# Mutations in a nanobody designed against collagen XXI

The starting design was a 123-residue nanobody (VHH), modelled with all three CDR loops against a surface of strands and loops on a domain of human collagen alpha-1(XXI) (UniProt Q96P44).

Starting design: EVQLVESGGGVVQPGGSLRLSCAASGFTFSDYALYWYRQAAGIERELIASIYSGGSTNYVDSVKGRFTISRDNSENTMYLQMNSLRAEDTGLYYCARVEYDYVHGSYEYFDYWGQGTLVTVSS

Target: GFDILLGLDVNKKVKKRIQLSPKKIKGYEVTSKVDLSELTSNVFPEGLPPSYVFVSTQRFKVKKIWDLWRILTIDGRPQIAVTLNGVDKILLFTTTSVINGSQVVTFANPQVKTLFDEGWHQIRLLVTEQDVTLYIDDQQIENKPLHPVLGILINGQTQIGKYSGKEETVQFDVQKLRIYCDP

This is the structural model for those sequences.
């Protein structure tokens, strides 16, 4: 698997820690002054397989549209993104597509609104060659079909915590952000 | 109004150096990634380098090791230091701001360009 927090040097870039108890550190408090970006070739040197599991644990107060995780082409276009839309309280998953280069899957089930209650939540996206399934806090929310995917280009940037379309960093707290590649 | 103005182009011998500048106005400079493209006669524009607001950079293979992109957010200016110039580097050099907006489940893309500055590498 891939630890995206480690791959972007979050432990070096983010000074503030989230402690649950005096002896238990659970995460990072990301401020707007931090830039969490890295060359995709350094994080995913062999790209991503067509099937994988994305897992993140975060809390946030942001009410705008932002990318929890995104992989951009060298010219700044999203290839993969997990987007939290705070205006409509929905989750968007962007991936590659043979048909139009990219595709966007919208998760608008009412249970998705719980992500926006300012509490800690786990997002799990199970991505296969045929579909993507959203789990929130270990509950299956929705399964949606995918058109066949392309591989990703690794010559751009991998980023976390950015407003959509911009380079401005979102204030949020994060404990976990990982990719699991299932054989 | 978004404006990008390139300068610093000129005529140089092979192996020489030039420094290009891109002065930006009309937007919050630090909120955007910026890009250098070039266009030789009869060829489509090609991306050569990109720089993100925190200073992270990408280069295409043909310029890697020879060109350095940088930015000064306090001066709203991006730079391209070009060393070890070759004849094939001749062309118009453009700075660009590439933007996307997310509307109704799809991305819309917007490119903002300067007018270009000419670089000629000739013996």
């Amino acid at each position: 698997g891939f630890d995206i927090l480690l791959g972007l040097d979050v432990n070096k870039k983010v000074k503030k820690r989230i402690q649950l108890s005096p002896k238990k550190i659970k995460g990072y408090e990301v401020t707007s002054k931090v830039d969490l970006s890295e060359l995709t070739s350094n994080v995913f040197p062999e790209g991503l397989p067509p099937s994988y599991v994305f897992v993140s644990t975060q809390r946030f107060k942001v009410k705008k549209i932002w990318d929890l995780w995104r992989i951009l082409t060298i010219d700044g276009r999203p290839q993969i993104a997990v987007t939290l839309n705070g205006v409509d309280k929905i989750l968007l998953f962007t991936t590659t597509s043979v048909i139009n280069g990219s595709q966007v899957v919208t998760f608008a089930n009412p249970q998705v609104k719980t992500l926006f209650d300012e509490g800690w939540h786990q997002i799990r996206l199970l991505v296969t060659e045929q579909d993507v399934t959203l789990y929130i806090d270990d509950q299956q929310i929705e399964n949606k079909p995918l058109h066949p995917v392309l591989g990703i280009l690794i010559n751009g940037q991998t980023q976390i915590g950015k407003y959509s379309g911009k380079e401005e960093t979102v204030q949020f707290d994060v404990q976990k952000l990982r990719i699991y590649c299932d054989p | 109004e978004v404006q990008l103005v390139e300068s610093g182009g000129g005529v140089v011998q092979p192996g020489g150096s030039l420094r290009l500048s891109c002065a930006a106005s009309g937007f919050t400079f630090s909120d955007y990634a910026l890009y250098w493209y070039r266009q030789a006669a009869g060829i489509e524009r090609e991306l050569i380098a990109s720089i993100y607001s925190g200073g992270s950079t990408n280069y295409v293979d043909s310029v890697k090791g020879r060109f350095t992109i940088s930015r000064d957010n306090s001066e709203n200016t991006m730079y391209l230091q070009m060393n070890s110039l070759r004849a094939e580097d001749t062309g118009l050099y453009y700075c660009a701001r590439v933007e996307y907006d997310y509307v109704h489940g799809s991305y819309e893309y917007f490119d903002y360009w300067g007018q270009g500055t000419l670089v000629t590498v000739s013996s």

Residues were numbered sequentially along each chain, not by an antibody scheme. In the binder, CDR1 lay against target Glu167, CDR2 reached target Ile74 and Gln157, and framework Leu47 covered target Ile74 and Asp75. CDR3 spread its tyrosines from target Arg77 and Pro78 across to target Leu92 and Val104.

All structures were predicted, and every effect came from a computed assessment of the interface, not an experiment. Each mutant was made from the baseline, meaning the best binder up to that point.

1. The first mutant combined p.His104Ser and p.Tyr109Trp in CDR3. His104 had no lasting contact with the target, while Tyr109 rested against target Arg77. The mutant ranked higher and became the baseline. Ser104 stayed free, but Trp109 covered target Gly76 as well as Arg77, and binder Tyr102 replaced Tyr107 in hydrogen bonding to target Thr94. The broader ring may have helped, although the two mutations were not separated.

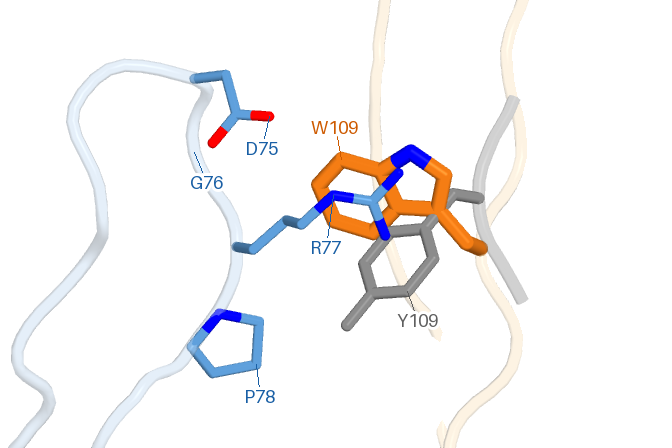
The p.Tyr109Trp site, with the old side chain in gray, the new one in orange and target Asp75, Gly76, Arg77 and Pro78 in blue. Here and below, any dashes link polar atoms that lie close in one sampled model; the description keeps to bonds found in a majority of the models.

2. Next came p.Ser104Gly, p.Gly105Ser and p.Trp109Tyr. Ser104 had been free, Gly105 grazed target Val104 and Thr106, and Trp109 covered target Gly76 and Arg77. Predicted affinity fell, and the baseline was kept. Contacts at binder positions 104 and 105 hardly changed, but Tyr109 held only target Arg77, and binder Tyr102 lost its hydrogen bond to target Thr94. Reversing the earlier ring enlargement was one possible cause.

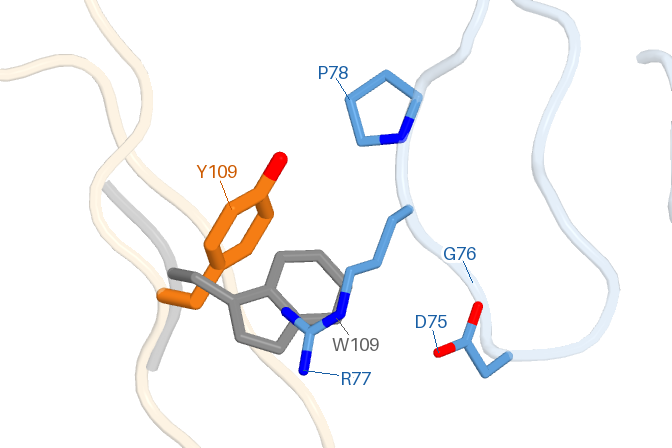
The p.Trp109Tyr site beside target Asp75, Gly76, Arg77 and Pro78.

3. On its own, p.Trp109Asp replaced the ring lying over target Gly76 and Arg77 with a short acidic side chain. The mutant ranked far worse and was dropped. It could not be placed reliably on the target, so no new contacts could be read. Aspartate might have paired with target Arg77, but it offered little packing surface and may have brought negative charge too near target Asp75.

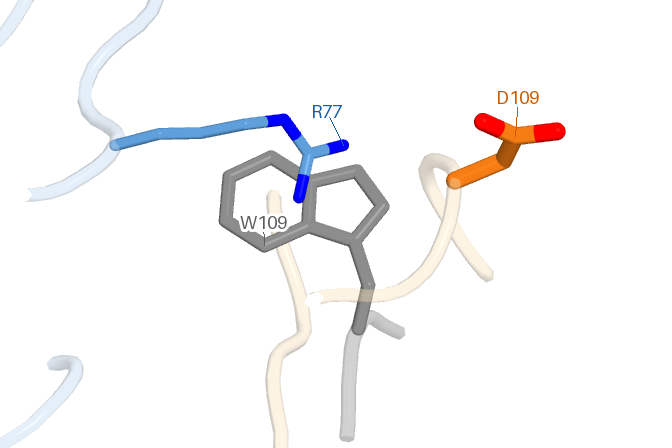
The p.Trp109Asp site and target Arg77, with the old binder superimposed on the new pose.

4. This mutant carried p.Tyr102Phe, p.Ser104Trp and p.Trp109Tyr. Tyr102 had hydrogen bonded to target Thr94 amid target Thr83, Leu92, Val104 and Ser164. Binder Ser104 was free, and Trp109 lay over target Gly76 and Arg77. The set was predicted to weaken binding and was not kept. Phe102 retained only target Leu92 and Val104, Trp104 found no partner, and Tyr109 met target Arg77 and Pro78. Either the missing hydroxyl at 102 or the change at 109 could have been responsible.

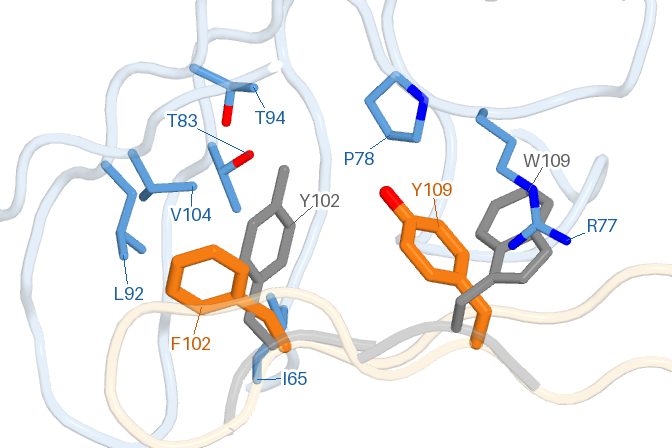
The p.Tyr102Phe and p.Trp109Tyr sites with target Arg77, Pro78, Thr83, Leu92, Thr94 and Val104.

5. The CDR2 mutation p.Ser56Arg came with p.Ser104Trp and p.Trp109Tyr. Ser56 had only brushed target Gln157, Ser104 was unengaged, and Trp109 contacted target Gly76 and Arg77. The mutant ranked lower, leaving the baseline in place. Arg56 formed a salt bridge with target Glu38 and leaned on target Gln157, but also approached the positive target Lys13. Trp104 grazed target Thr106, and Tyr109 met target Arg77 and Pro78. Repulsion may have offset the salt bridge, though this mutant, like the previous three, also gave up Trp109.

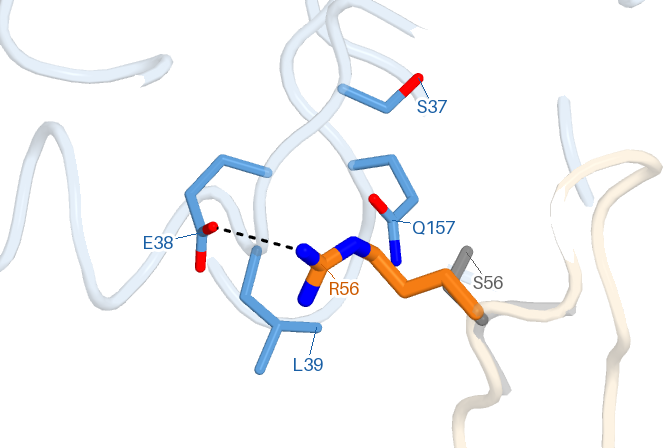
The p.Ser56Arg site with target Ser37, Glu38, Leu39 and Gln157.

6. The mutations p.Gly54Ser in CDR2 and p.Val98Lys and p.Asp101Lys in CDR3 altered residues that had lightly touched target Asp35, Asp75 and Ile65, respectively. Predicted affinity rose slightly, and all three were carried forward. Ser54 hydrogen bonded to target Asp35. Lys98 made a salt bridge with target Asp75 and a hydrogen bond to its backbone, while Lys101 had no persistent partner. The new polar contacts plausibly suited these acidic residues, with the benefit perhaps limited by the closeness of Lys98 to target Arg77.

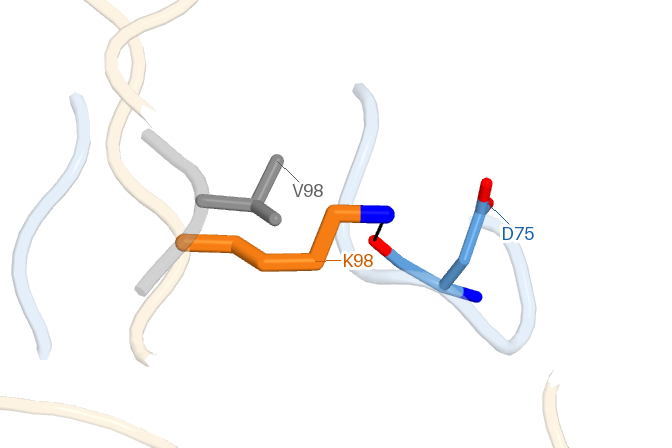
The p.Val98Lys site beside target Asp75.

7. In CDR2, p.Ser50Ala removed the hydroxyl from a residue in marginal contact with target Ile74. The ranking was essentially unchanged, and the baseline stayed. Ala50 touched the same residue just as lightly. Elsewhere, binder Tyr52 gained a hydrogen bond to the backbone of target Ile74 and Ser54 lost its bond to target Asp35. The hydroxyl apparently contributed little here.

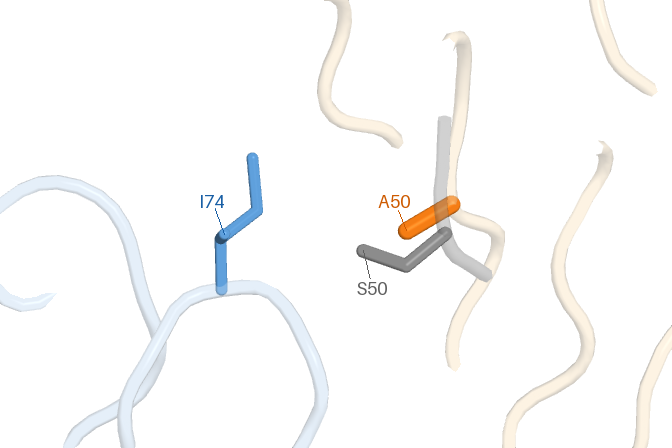
The p.Ser50Ala site beside target Ile74.

8. The mutation p.Ser56His replaced a serine that by now hydrogen bonded to target Gln157. Predicted affinity held about level, so it was not adopted. His56 lay against target Glu38 and Leu39 instead, suggesting a roughly even trade of a hydrogen bond for packing.

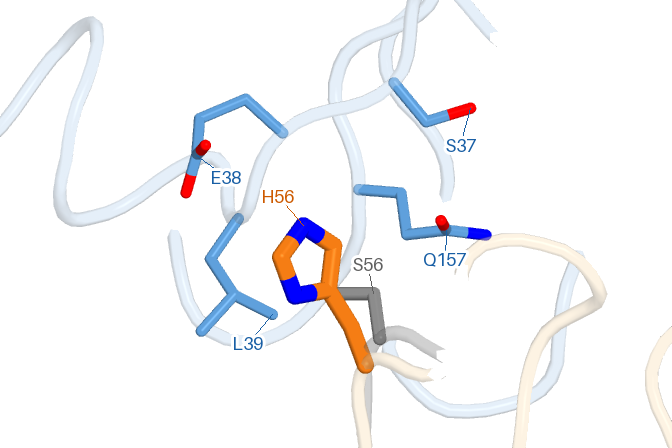
The p.Ser56His site with target Ser37, Glu38, Leu39 and Gln157.

9. This mutant paired p.Asp31Ser in CDR1 with p.Ser106Thr in CDR3. Asp31 had shared a main-chain hydrogen bond with target Glu167 and sat near the similarly charged target Glu168, while Ser106 had no regular partner. The mutant ranked alongside the baseline and was set aside. Ser31 kept the main-chain bond, and Thr106 remained free. Removing the apparent charge conflict brought no clear benefit.

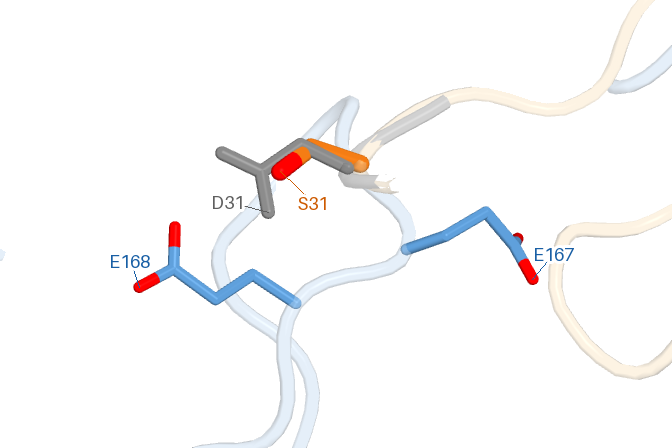
The p.Asp31Ser site with target Glu167 and Glu168.

10. With p.Tyr52Ser, a CDR2 ring that had rested against target Gln157 and Glu167 became a small polar side chain. The change was predicted to destabilize the complex and was discarded. Ser52 scarcely reached target Glu167, and binder Ser56 and Asn58 lost their hydrogen bonds to target Gln157, although binder Ser53 gained bonds to target Glu167. The ring probably supplied packing and helped to position its neighbours.

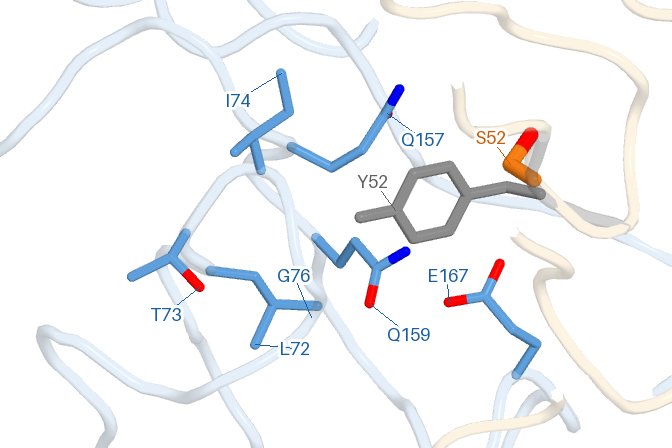
The p.Tyr52Ser site among target residues including Ile74, Gln157, Gln159 and Glu167.

11. The next set was p.Ala33Ser in CDR1 with p.Ser104Pro and p.Tyr112Ser in CDR3. Ala33 had sat against target Glu167, and the other two made no sustained contact. The mutant ranked better and became the baseline. Ser33 hydrogen bonded to target Glu167 through both side chain and backbone, while Pro104 and Ser112 stayed off the target. Binder Asp31 lost its bond to target Glu167 and its proximity to target Glu168. A hydroxyl facing the glutamate was the most visible explanation, but effects on CDR3 shape could not be excluded.

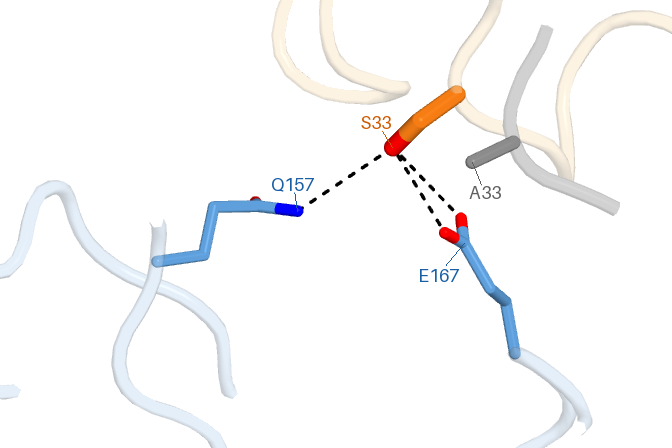
The p.Ala33Ser site with target Gln157 and Glu167.

12. The mutation p.Asp31Ser was then made alone, with Asp31 now only skimming target Glu167. It was predicted to strengthen binding and was retained. Ser31 made equally little contact, but neighbouring Tyr32 settled against target Glu167 and Glu168, and binder Lys98 hydrogen bonded to the backbone of target Asp75. Losing the charge may have let CDR1 fit this acidic loop more closely. The contrast with mutant 9 suggested that the benefit depended on the surrounding sequence, possibly on Ser33.

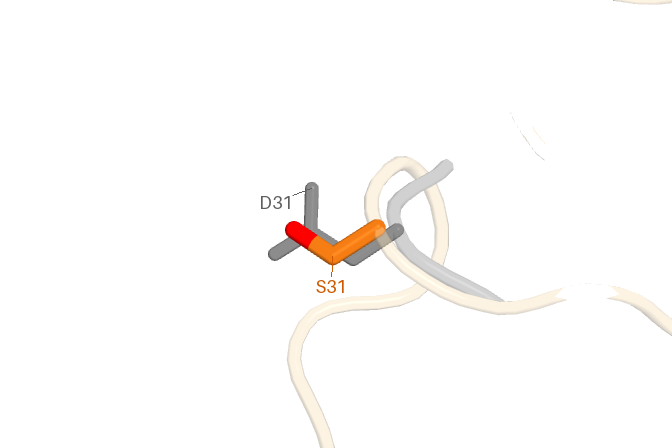
The p.Asp31Ser site, with no target residue near enough to be drawn.

13. Five mutations came together: p.Ser50Ala, p.Ser56His, p.Asn58Tyr, p.Ser106Thr and p.Trp109Thr. In CDR2, Ser50 had bonded to the backbone of target Ile74, Ser56 touched target Leu39, and Asn58 contacted target Ile74 and bonded to the backbone of target Asn155. In CDR3, Ser106 grazed target Val104, and Trp109 covered target Arg77 and Pro78. Predicted affinity rose, and all five entered the baseline. His56 added a hydrogen bond to target Glu38, Tyr58 and the unchanged Tyr52 lay against target Ile74, and Thr109 still met target Arg77. Ala50 and Thr106 made only glancing contacts. A better CDR2 fit was a plausible reason, but no single mutation could be credited. Tryptophan at 109 was evidently dispensable in this setting.

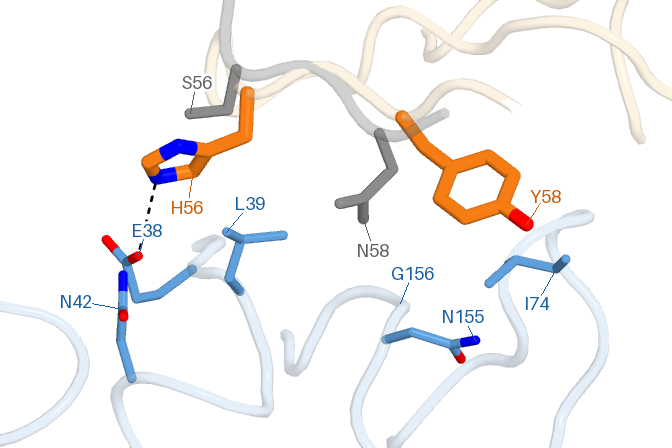
The p.Asn58Tyr and p.Ser56His sites with target Glu38, Leu39, Asn42, Ile74, Asn155 and Gly156.

14. In this mutant, p.Tyr58Trp enlarged a ring resting on target Ile74, and p.Val103Leu lengthened a CDR3 side chain with no stable contact. The ranking hardly moved, and neither was kept. Trp58 still contacted only target Ile74, and Leu103 stayed free, so the extra bulk seemed to find nothing more to cover.

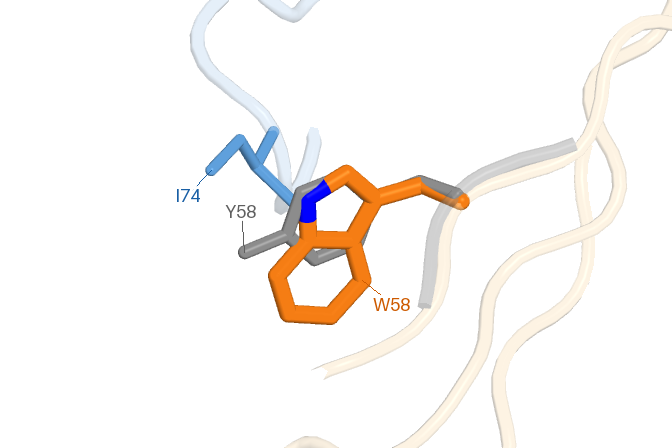
The p.Tyr58Trp site beside target Ile74.

15. At the end of CDR3, p.Ser112Leu replaced a serine that did not engage the target. Predicted binding was much the same, and the baseline stood. Leu112 did not engage it either, as expected for a position outside the interface.

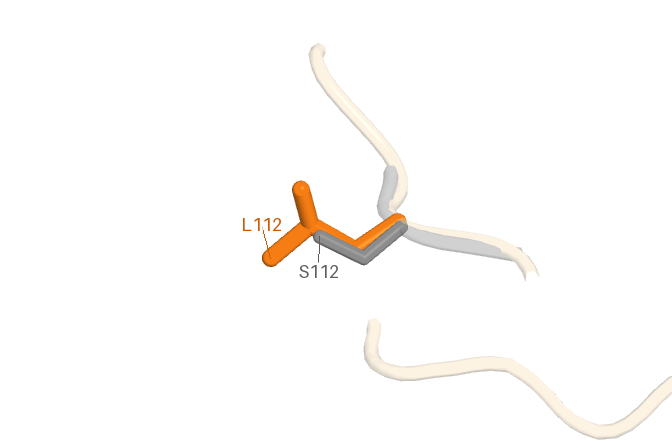
The p.Ser112Leu site, with no target residue close enough to show.

16. The mutation p.Thr109Tyr restored the starting residue where threonine had touched target Arg77. It left predicted affinity about where it was and was not adopted. Tyr109 contacted the same arginine, while contacts elsewhere were both gained and lost. Either uncharged side chain appeared adequate in this background.

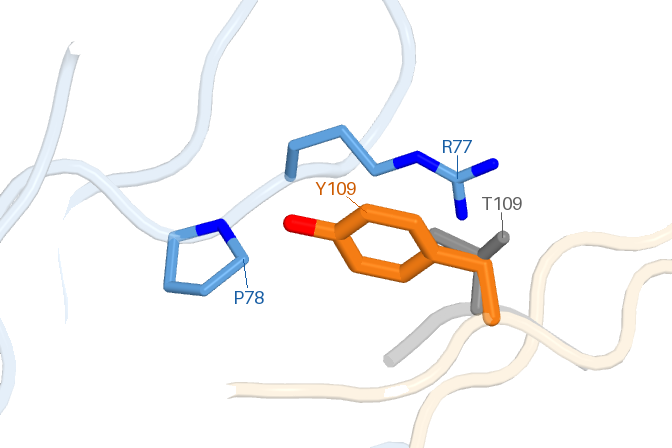
The p.Thr109Tyr site with target Arg77 and Pro78.

The best design overall was mutant 13, which ranked far higher than the starting design and had a confidently predicted interface. It carried p.Asp31Ser, p.Ala33Ser, p.Ser50Ala, p.Gly54Ser, p.Ser56His, p.Asn58Tyr, p.Val98Lys, p.Asp101Lys, p.His104Pro, p.Ser106Thr, p.Tyr109Thr and p.Tyr112Ser.

Final design: EVQLVESGGGVVQPGGSLRLSCAASGFTFSSYSLYWYRQAAGIERELIAAIYSSGHTYYVDSVKGRFTISRDNSENTMYLQMNSLRAEDTGLYYCARKEYKYVPGTYETFDSWGQGTLVTVSS

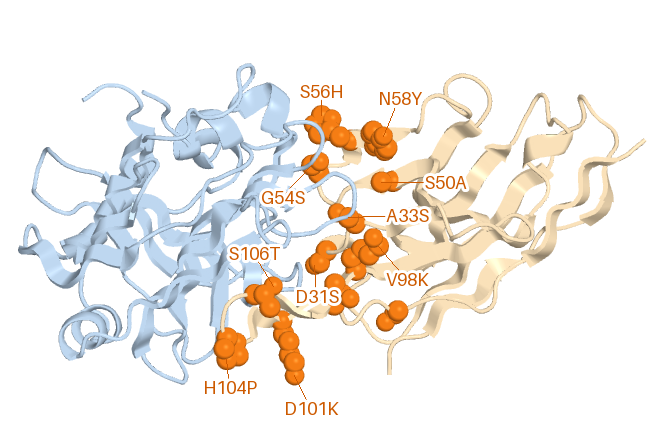
The whole final complex, with the target in pale blue, the binder in pale orange and side chains that differ from the start as orange spheres.

In CDR1, the predictions favored uncharged residues facing target Glu167 and Glu168: serine at 31, a ring at 32 and a small hydrogen bond donor at 33. In CDR2, they favored Tyr52 against target Leu39, Ile74 and Gln157, with serines at 53 and 54 supplying hydrogen bonds. Histidine at 56 reached target Glu38 but gave no gain alone, and either tyrosine or tryptophan at 58 covered target Ile74.

In CDR3, the favored design placed Lys98 by target Asp75, paired Glu99 with target Lys166 and paired Asp111 with target Arg77. Binder Tyr100 and Tyr107 lay against target Pro78, Tyr102 covered the patch around target Leu92 and Val104, and Gly105 bonded to the backbone of target Val104. None of these binder residues was varied alone, so their roles were inferred mainly from the models. Position 109 suited an uncharged side chain against target Arg77, with tryptophan in the better early designs and threonine or tyrosine serving later. Binder positions 103, 104 and 112 offered little direct contact. The predictions argued most clearly against aspartate at 109 and against shrinking Tyr52 to serine, while phenylalanine at 102, arginine at 56 and serine at 105 were seen only in lower-ranking combinations and could not be judged individually.